# Designing a nanobody against a COQ9 C-terminal domain-containing protein

The target is a COQ9 C-terminal domain-containing protein from Alphaproteobacteria.

Target sequence: MKKKNNSLLYKKRLAILDLCKKIVVKNGWNQNTFKLIAYHSNLSINQINVLFPRGYEDLLKFALDQINFKLENNFKKNSLIRQPLHKRIRTILISKINLMEKNKFFYKKTFFHLFLPKNSRLFLKKLYESVDLMWFIAGDRSTDFNFYSKRMILSGIYVRVLLCYFNNDDFSKVEQVLDESLNAVSKIPKYKEKFEIFKQNIPNFFKIIKSF

Starting nanobody, numbered sequentially along the chain: QVQLQESGGGLVQAGGSLTLSCAVSGLILTVFLVGWFRQAPGKEREFVAAIELWEGDTYYTDSVKGRFTISRDNAKNTVFLQMNSLKPEDTAVYYCAAATRFSYKELGRRSLYNYWGQGTQVTVSS

A model of the two together, with the target as the first chain:
Amino acid sequence: MKKKNNSLLYKKRLAILDLCKKIVVKNGWNQNTFKLIAYHSNLSINQINVLFPRGYEDLLKFALDQINFKLENNFKKNSLIRQPLHKRIRTILISKINLMEKNKFFYKKTFFHLFLPKNSRLFLKKLYESVDLMWFIAGDRSTDFNFYSKRMILSGIYVRVLLCYFNNDDFSKVEQVLDESLNAVSKIPKYKEKFEIFKQNIPNFFKIIKSF
Amino acid sequence: QVQLQESGGGLVQAGGSLTLSCAVSGLILTVFLVGWFRQAPGKEREFVAAIELWEGDTYYTDSVKGRFTISRDNAKNTVFLQMNSLKPEDTAVYYCAAATRFSYKELGRRSLYNYWGQGTQVTVSS
């Protein structure tokens, strides 16, 4: 998606997102979100709907996309390739957590909204997009895993880290969970034979991941 | 892994201005927050200002608000502290510090910062 083709429209969407962060912390994500945004702004509901045609789901997606946009832009200017893969992933995940810290309760409400069963398709889609971007930023050229195994493994790490982060005020616990998870992944060559046997016995698993 | 080098200190008359620089090198993508601390003779090192490097948000201790401005140059990986309306009580060794994590509650705490520079002397004469 082109991020800067209409800078005025993009600025308007960002302004709505900033207001939304306060509203969601107080009221959560629901069908009244746009009414509350309109009440606290100089915009009509129609103007908000032009900016976010699918309702608050579009705004929620936009909020998550801003974090990924910032990650991609910052790491485009600099290379992580000189570091070992686990350190690259560590840096990317900590940076993503750092970006959320200023608005932690907003992101907590947002991710827990996505965890609701009715939102499972959207959650899995956004999870895949985030993980795919993290692998892209990391620049992984390793042949240790196939395409889907890498995304499944990092998806597990990311969710575990997010849950730890949203349930703890102590950032050192987040770092501990991340480092333990990355250490377990570094041992994957020892378990590669067992994982290959597992893959052979569930061929539909990858079809299910792609359908999200 | 991260190295910090301060520069720009010196002697200045009260009411004057001075700009401190902090060059950040090494694993600079791991750095999320850069701050300035100062230590006057016989006193503990205290927080002055910080800048969050990704979104550019700035934070100041109350005694320097309106007089000091922290900023950055993304192209050179350099953080600046512009000090205006200097007072004799601003006399201290100024230290640049860097953190790999952001904590809104701990911005002014030394324990948040992983890397420290050697310091640069600022002396404000009456």

Nothing here rests on measurement; every structure and every effect on binding is a prediction.

## Y59F

Y59, in the nanobody's CDR2, only grazes target K102. With phenylalanine there, predicted affinity is higher, and the mutant becomes the parent sequence. F59 makes no lasting contact, but nanobody T30, R101 and Y104 gain contacts with target T91, E175 and E101, respectively. Removing the hydroxyl may therefore help indirectly, by shifting the loops.

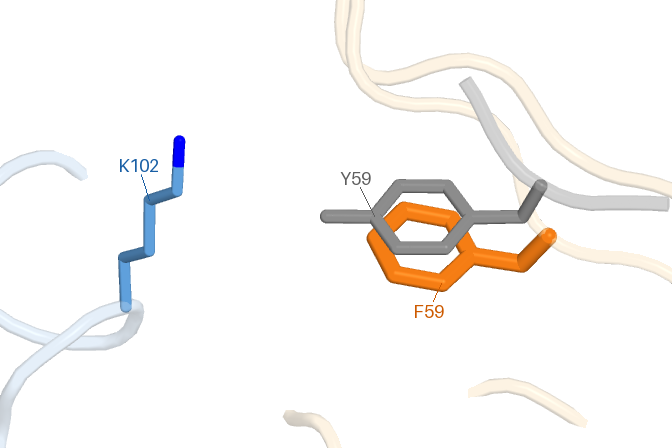
Y59F beside target K102, with the old side chain gray, the new one orange and target residues blue. Dashes in these pictures mark polar contacts in a single prediction; only those that persist from model to model count as bonds in the text.

## L29P + Y104Q

In CDR1, L29 rests against target F75, N78 and L80. In CDR3, Y104 lies against target E101 and K102, its backbone hydrogen-bonding to E101. The pair is predicted to strengthen binding and is carried forward. P29 keeps only L80, Q104 has no persistent partner, and some packing elsewhere disappears, so the contacts do not explain the gain.

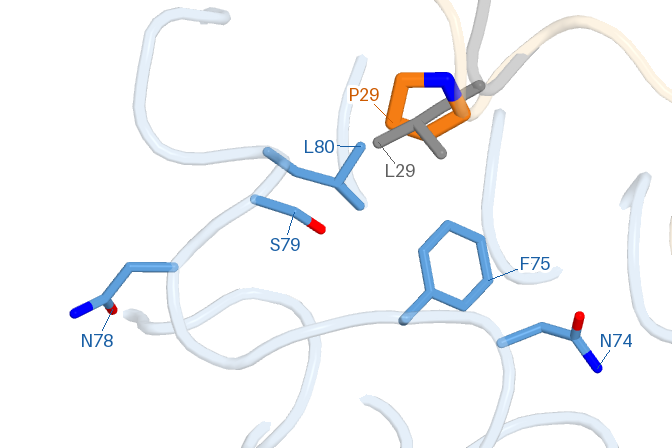
L29P with target N74, F75, N78, S79 and L80.

## T100N

The backbone of T100, in CDR3, hydrogen-bonds to target N98. Computed binding goes down with asparagine, and the parent sequence stays. The bond survives, so the cause may lie in how the side chain fits within the loop.

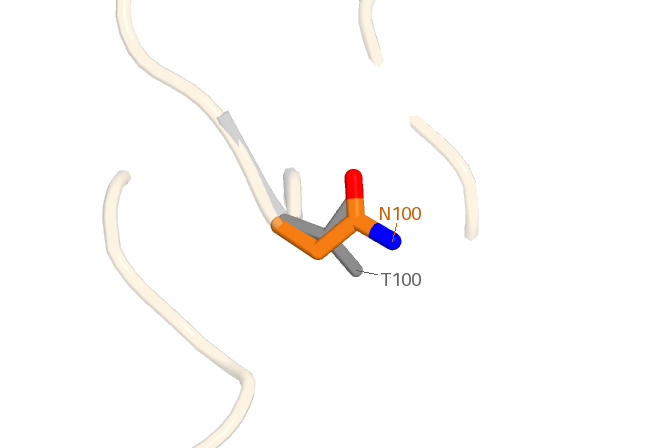
T100N, with no target residue near enough to be drawn.

## W54F

W54, in CDR2, covers target L71, N74, F75, S95 and L99, a largely hydrophobic helical patch. Phenylalanine is expected to reduce affinity greatly and is not kept. The mutant cannot be placed reliably on the target. A single ring is probably too small to fill the space that tryptophan occupies.

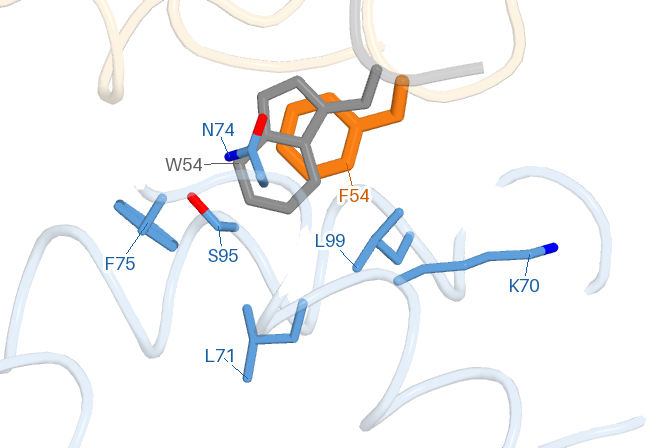
W54F with target K70, L71, N74, F75, S95 and L99.

## P29S + T100L

Nanobody P29 touches target L80, while the T100 backbone bonds to target N98. Predicted affinity is about the same, so the parent sequence is retained. S29 meets target F75 and N78, L100 preserves the backbone bond, and nanobody F32 regains target L99. Both positions seem to allow some variety, although opposing effects could be cancelling.

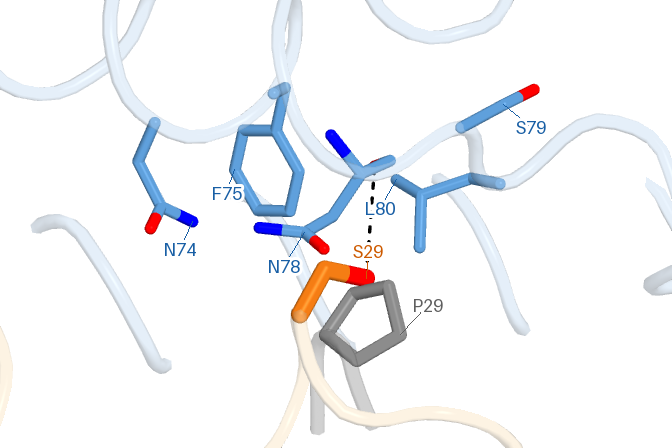
P29S with target N74, F75, N78, S79 and L80.

## W54K + E55Y

Next to W54 on its hydrophobic patch, nanobody E55 forms a salt bridge with target K70. These mutations are predicted to weaken binding severely and are discarded. No dependable binding arrangement emerges. Lysine would bring charge to a nonpolar surface and tyrosine would remove the salt bridge, but their effects cannot be separated.

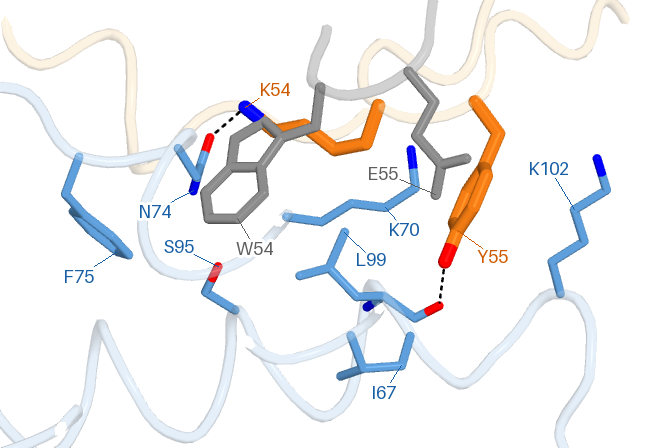
W54K + E55Y with target I67, K70, N74, F75, S95, L99 and K102.

## F32I

F32, in CDR1, lies against target N98. With isoleucine, computed binding goes down sharply, and the mutation is dropped. The nanobody's position becomes uncertain, suggesting that the flat ring supplies a fit, or support for nearby loops, that a branched side chain cannot.

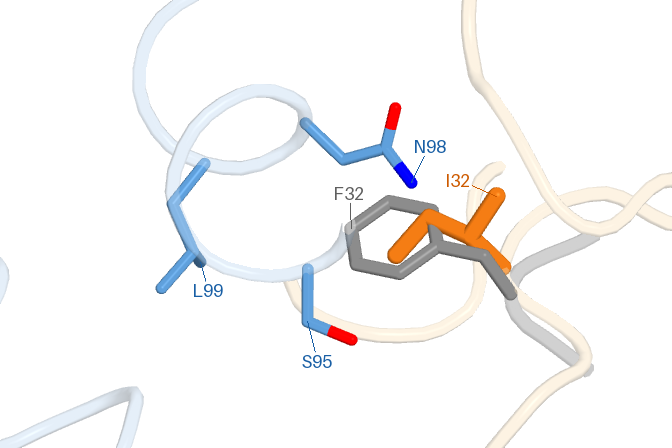
F32I with target S95, N98 and L99.

## D57E + R101Y

D57, in CDR2, makes a salt bridge with target K102, and R101, in CDR3, leans on target F171. Predicted affinity is much lower for this mutant, leaving the parent sequence in place. The modelled complex is too uncertain to assign contacts. Glutamate preserves the charge at 57, which makes the loss of arginine a plausible cause, though an unproven one.

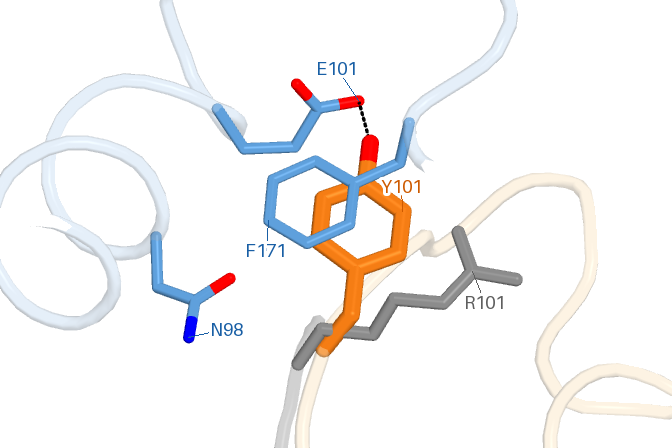
R101Y with target N98, E101 and F171.

## W54Q + R101F

Nanobody W54 spans the patch around target L71, F75 and L99, and R101 contacts target F171. Replacing both is expected to reduce affinity drastically, and neither mutation is kept. Again, no reliable complex is found. Losing tryptophan's broad surface could be enough, so the mutant says little about position 101 alone.

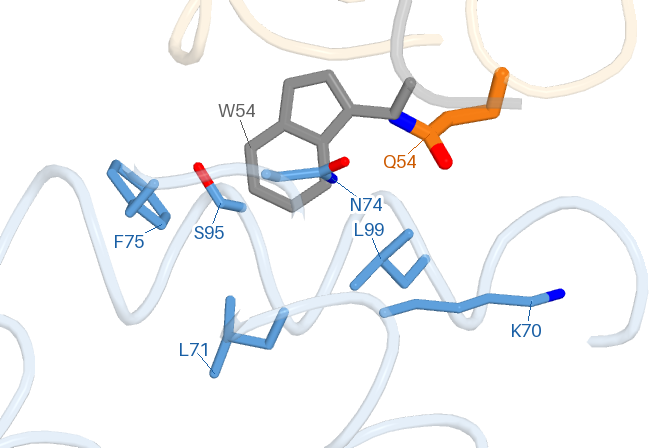
W54Q with target K70, L71, N74, F75, S95 and L99.

## P29I

Nanobody P29 sits against target L80. Isoleucine leaves computed binding essentially unchanged, and proline stays. I29 reaches target F75 as well as L80, but extra hydrophobic contact here apparently earns little.

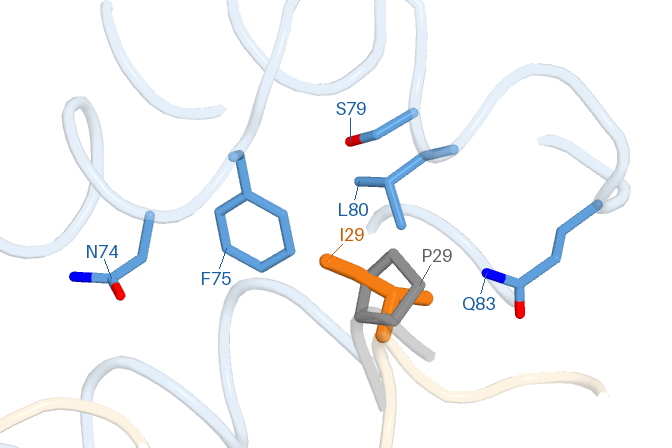
P29I with target N74, F75, S79, L80 and Q83.

## D57Y

Nanobody D57 pairs with the positive charge of target K102. Tyrosine is expected to enhance affinity, and this mutant becomes the parent sequence. Y57 lies against the lysine, nanobody R101 gains a salt bridge with target E175, and F32 reaches target L99, although L27 and P29 lose contacts. A ring along the lysine's hydrocarbon stem may be worth more than an exposed ion pair, which competes with water.

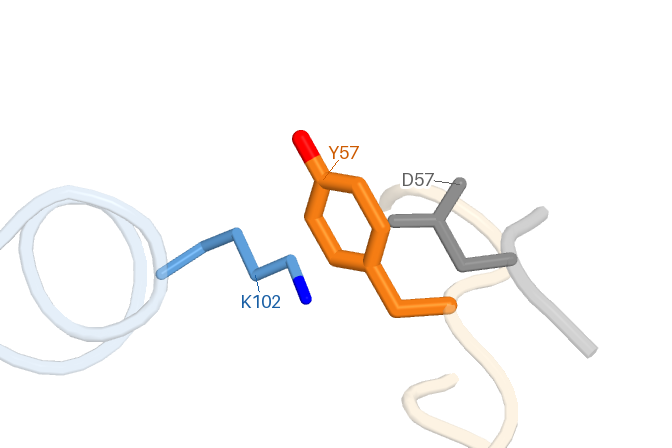
D57Y beside target K102.

## F102L

F102, in CDR3, rests on target N98 and E101 and hydrogen-bonds to N98 through its backbone. Leucine is predicted to weaken binding greatly and is not adopted. L102 keeps those contacts, but nanobody Q104 loses target K102, and E106 loses a hydrogen bond to the backbone of target F171. The ring may hold the rest of CDR3 in position.

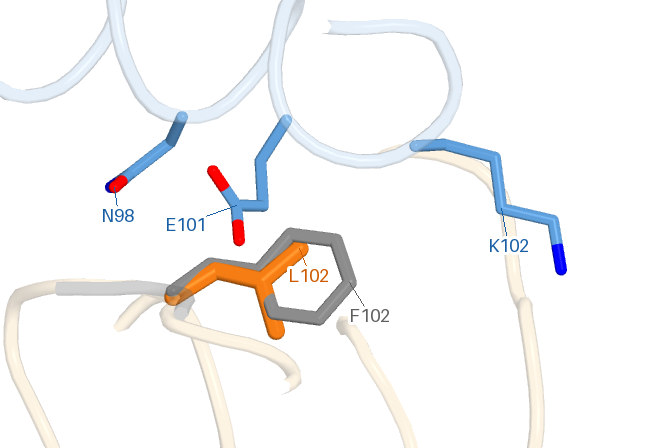
F102L with target N98, E101 and K102.

## P29S + S103T

In the current parent sequence, P29 contacts target N78, and S103, in CDR3, contacts target F171. Predicted affinity is lower with this pair, which is set aside. Both new residues merely brush the target, and nanobody R101 and K105 lose packing against target E175 and D169. Since P29S appeared in a neutral mutant earlier, crowding by threonine's extra methyl is a possible, unconfirmed explanation.

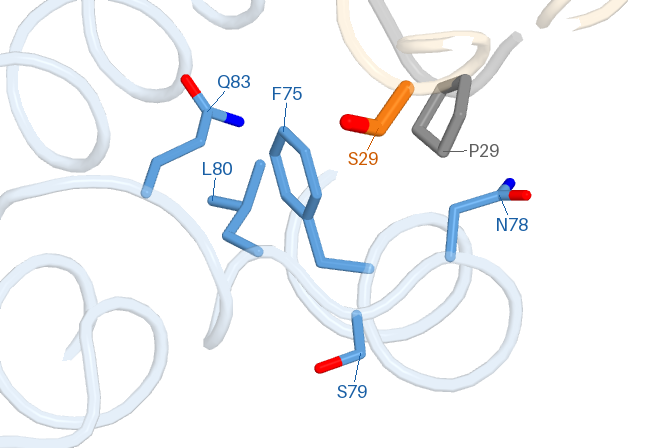
P29S with target F75, N78, S79, L80 and Q83.

## K105E

K105, in CDR3, lies against target D169 and forms a salt bridge with it. Computed binding goes down steeply on reversing the charge, so lysine remains. E105 sits near the negative D169, most likely turning attraction into repulsion.

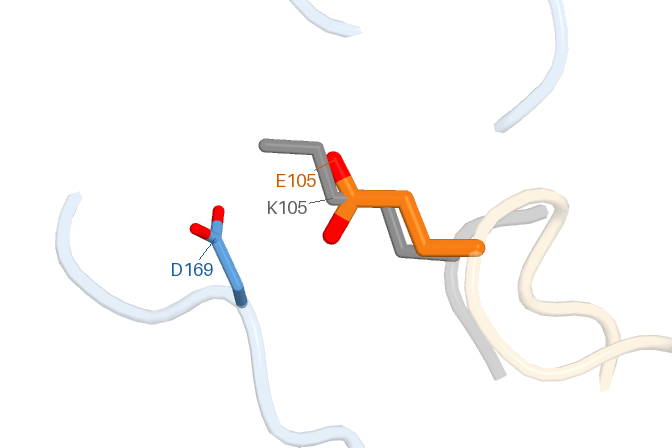
K105E beside target D169.

## Y57S + S103D

Nanobody Y57 contacts target K102, and S103 contacts target F171. The mutant is expected to have much lower affinity and is not carried forward. S57 hydrogen-bonds to K102, D103 approaches the like charge of target E101, and nanobody Q104 loses its bonds to E101. Repulsion and the missing ring may both contribute, outweighing some new packing elsewhere.

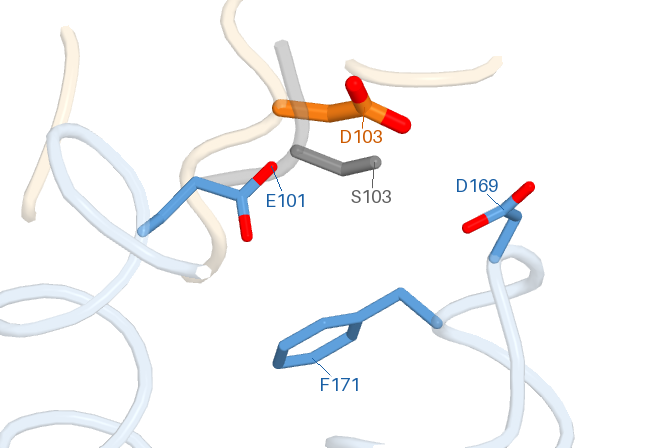
S103D with target E101, D169 and F171.

## P29Q + T100S

Nanobody P29 touches target N78, and the T100 backbone bonds to target N98. Together, the mutations are predicted to strengthen binding, giving a new parent sequence. Q29 contacts target S79, S100 keeps the backbone bond, and nanobody F32 loses target L99. These small shifts do not explain the gain, and neither mutation can be credited alone.

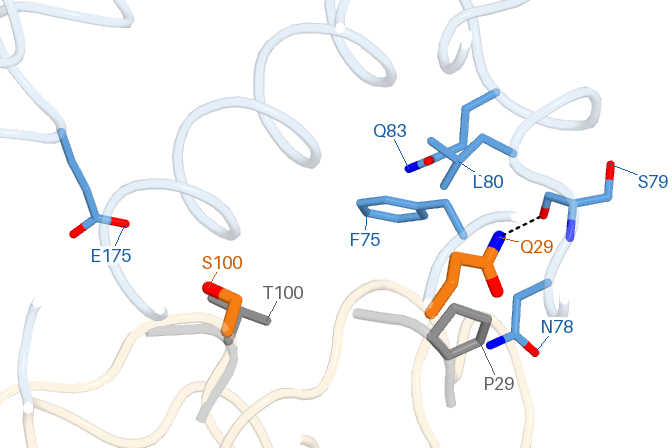
P29Q + T100S with target F75, N78, S79, L80, Q83 and E175.

## Y57D + F102Y

Nanobody Y57 rests on target K102, and F102 on target N98 and E101. Predicted affinity is far lower, so both mutations are dropped. D57 restores the salt bridge and Y102 keeps its predecessor's contacts, but nanobody R101 and Q104 lose packing against target E175 and E101. Undoing D57Y probably costs something, and the new hydroxyl may also disturb CDR3.

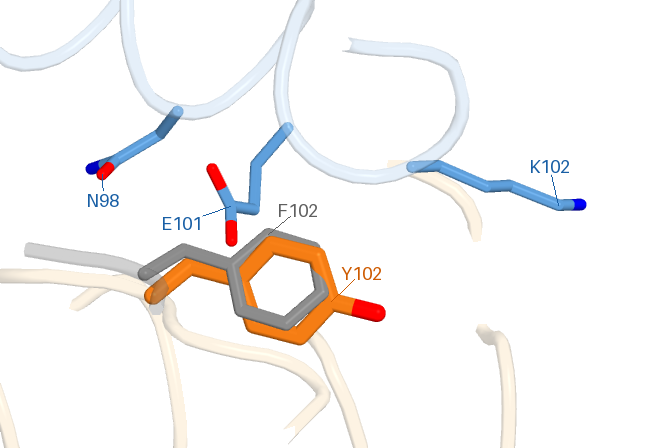
F102Y with target N98, E101 and K102.

## T30A + F102Y

T30, in CDR1, only skims target Q83 and T91, while nanobody F102 lies on target N98 and E101. Computed binding goes down, and the parent sequence stands. A30 still skims T91 and Y102 retains its contacts, but nanobody Q104 loses packing against target E101, and E106 its bond to target F171. Both F102Y mutants loosen CDR3, which casts suspicion on the hydroxyl without isolating it.

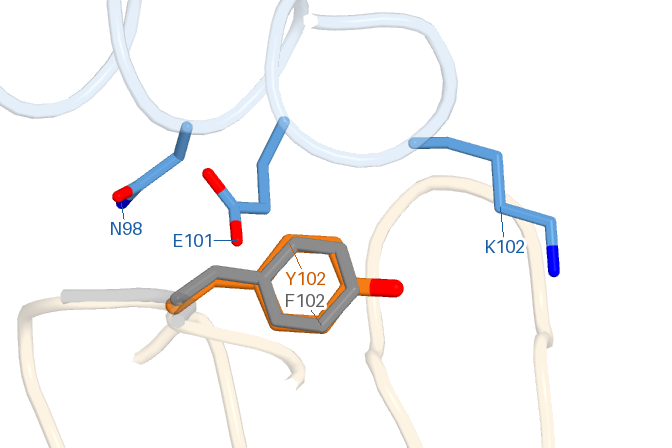
F102Y with target N98, E101 and K102.

## The resulting design

The best design carries L29Q + D57Y + Y59F + T100S + Y104Q. Its predicted affinity is much higher than that of the starting nanobody, and its interface is modelled with confidence.

Final sequence: QVQLQESGGGLVQAGGSLTLSCAVSGLIQTVFLVGWFRQAPGKEREFVAAIELWEGYTFYTDSVKGRFTISRDNAKNTVFLQMNSLKPEDTAVYYCAAASRFSQKELGRRSLYNYWGQGTQVTVSS

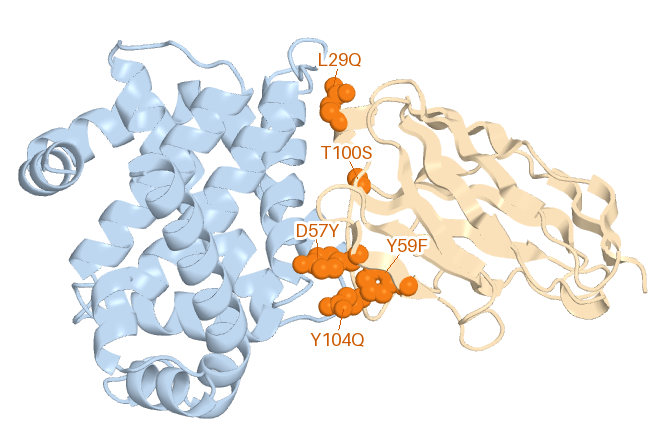
The whole final complex, with the target pale blue, the nanobody pale orange and side chains that differ from the start as orange spheres.

## What the target wants

The predictions favor an aromatic core in the nanobody: W54 on the target's L71, F75 and L99 patch, F32 against target N98, and F102 against target N98 and E101. A smaller or nonaromatic replacement tested alone at each position is very costly. Against target K102, tyrosine at 57 is preferred to aspartate, and nearby, phenylalanine at 59 to tyrosine.

Complementary charges surround this core. Nanobody K105 pairs with target D169, R101 with E175, and E55 with K70, although only K105 is tested alone. The target surface facing CDR3 is acidic, and the predictions argue against glutamate at 105 and, less conclusively, aspartate at 103, where a small serine fits against target F171.

Nanobody position 29 accepts varied side chains. Position 100 bonds to target N98 through its backbone, with serine in the best design and asparagine disfavored. These two positions offer room to explore, provided the aromatic core and the charge pairs stay in place.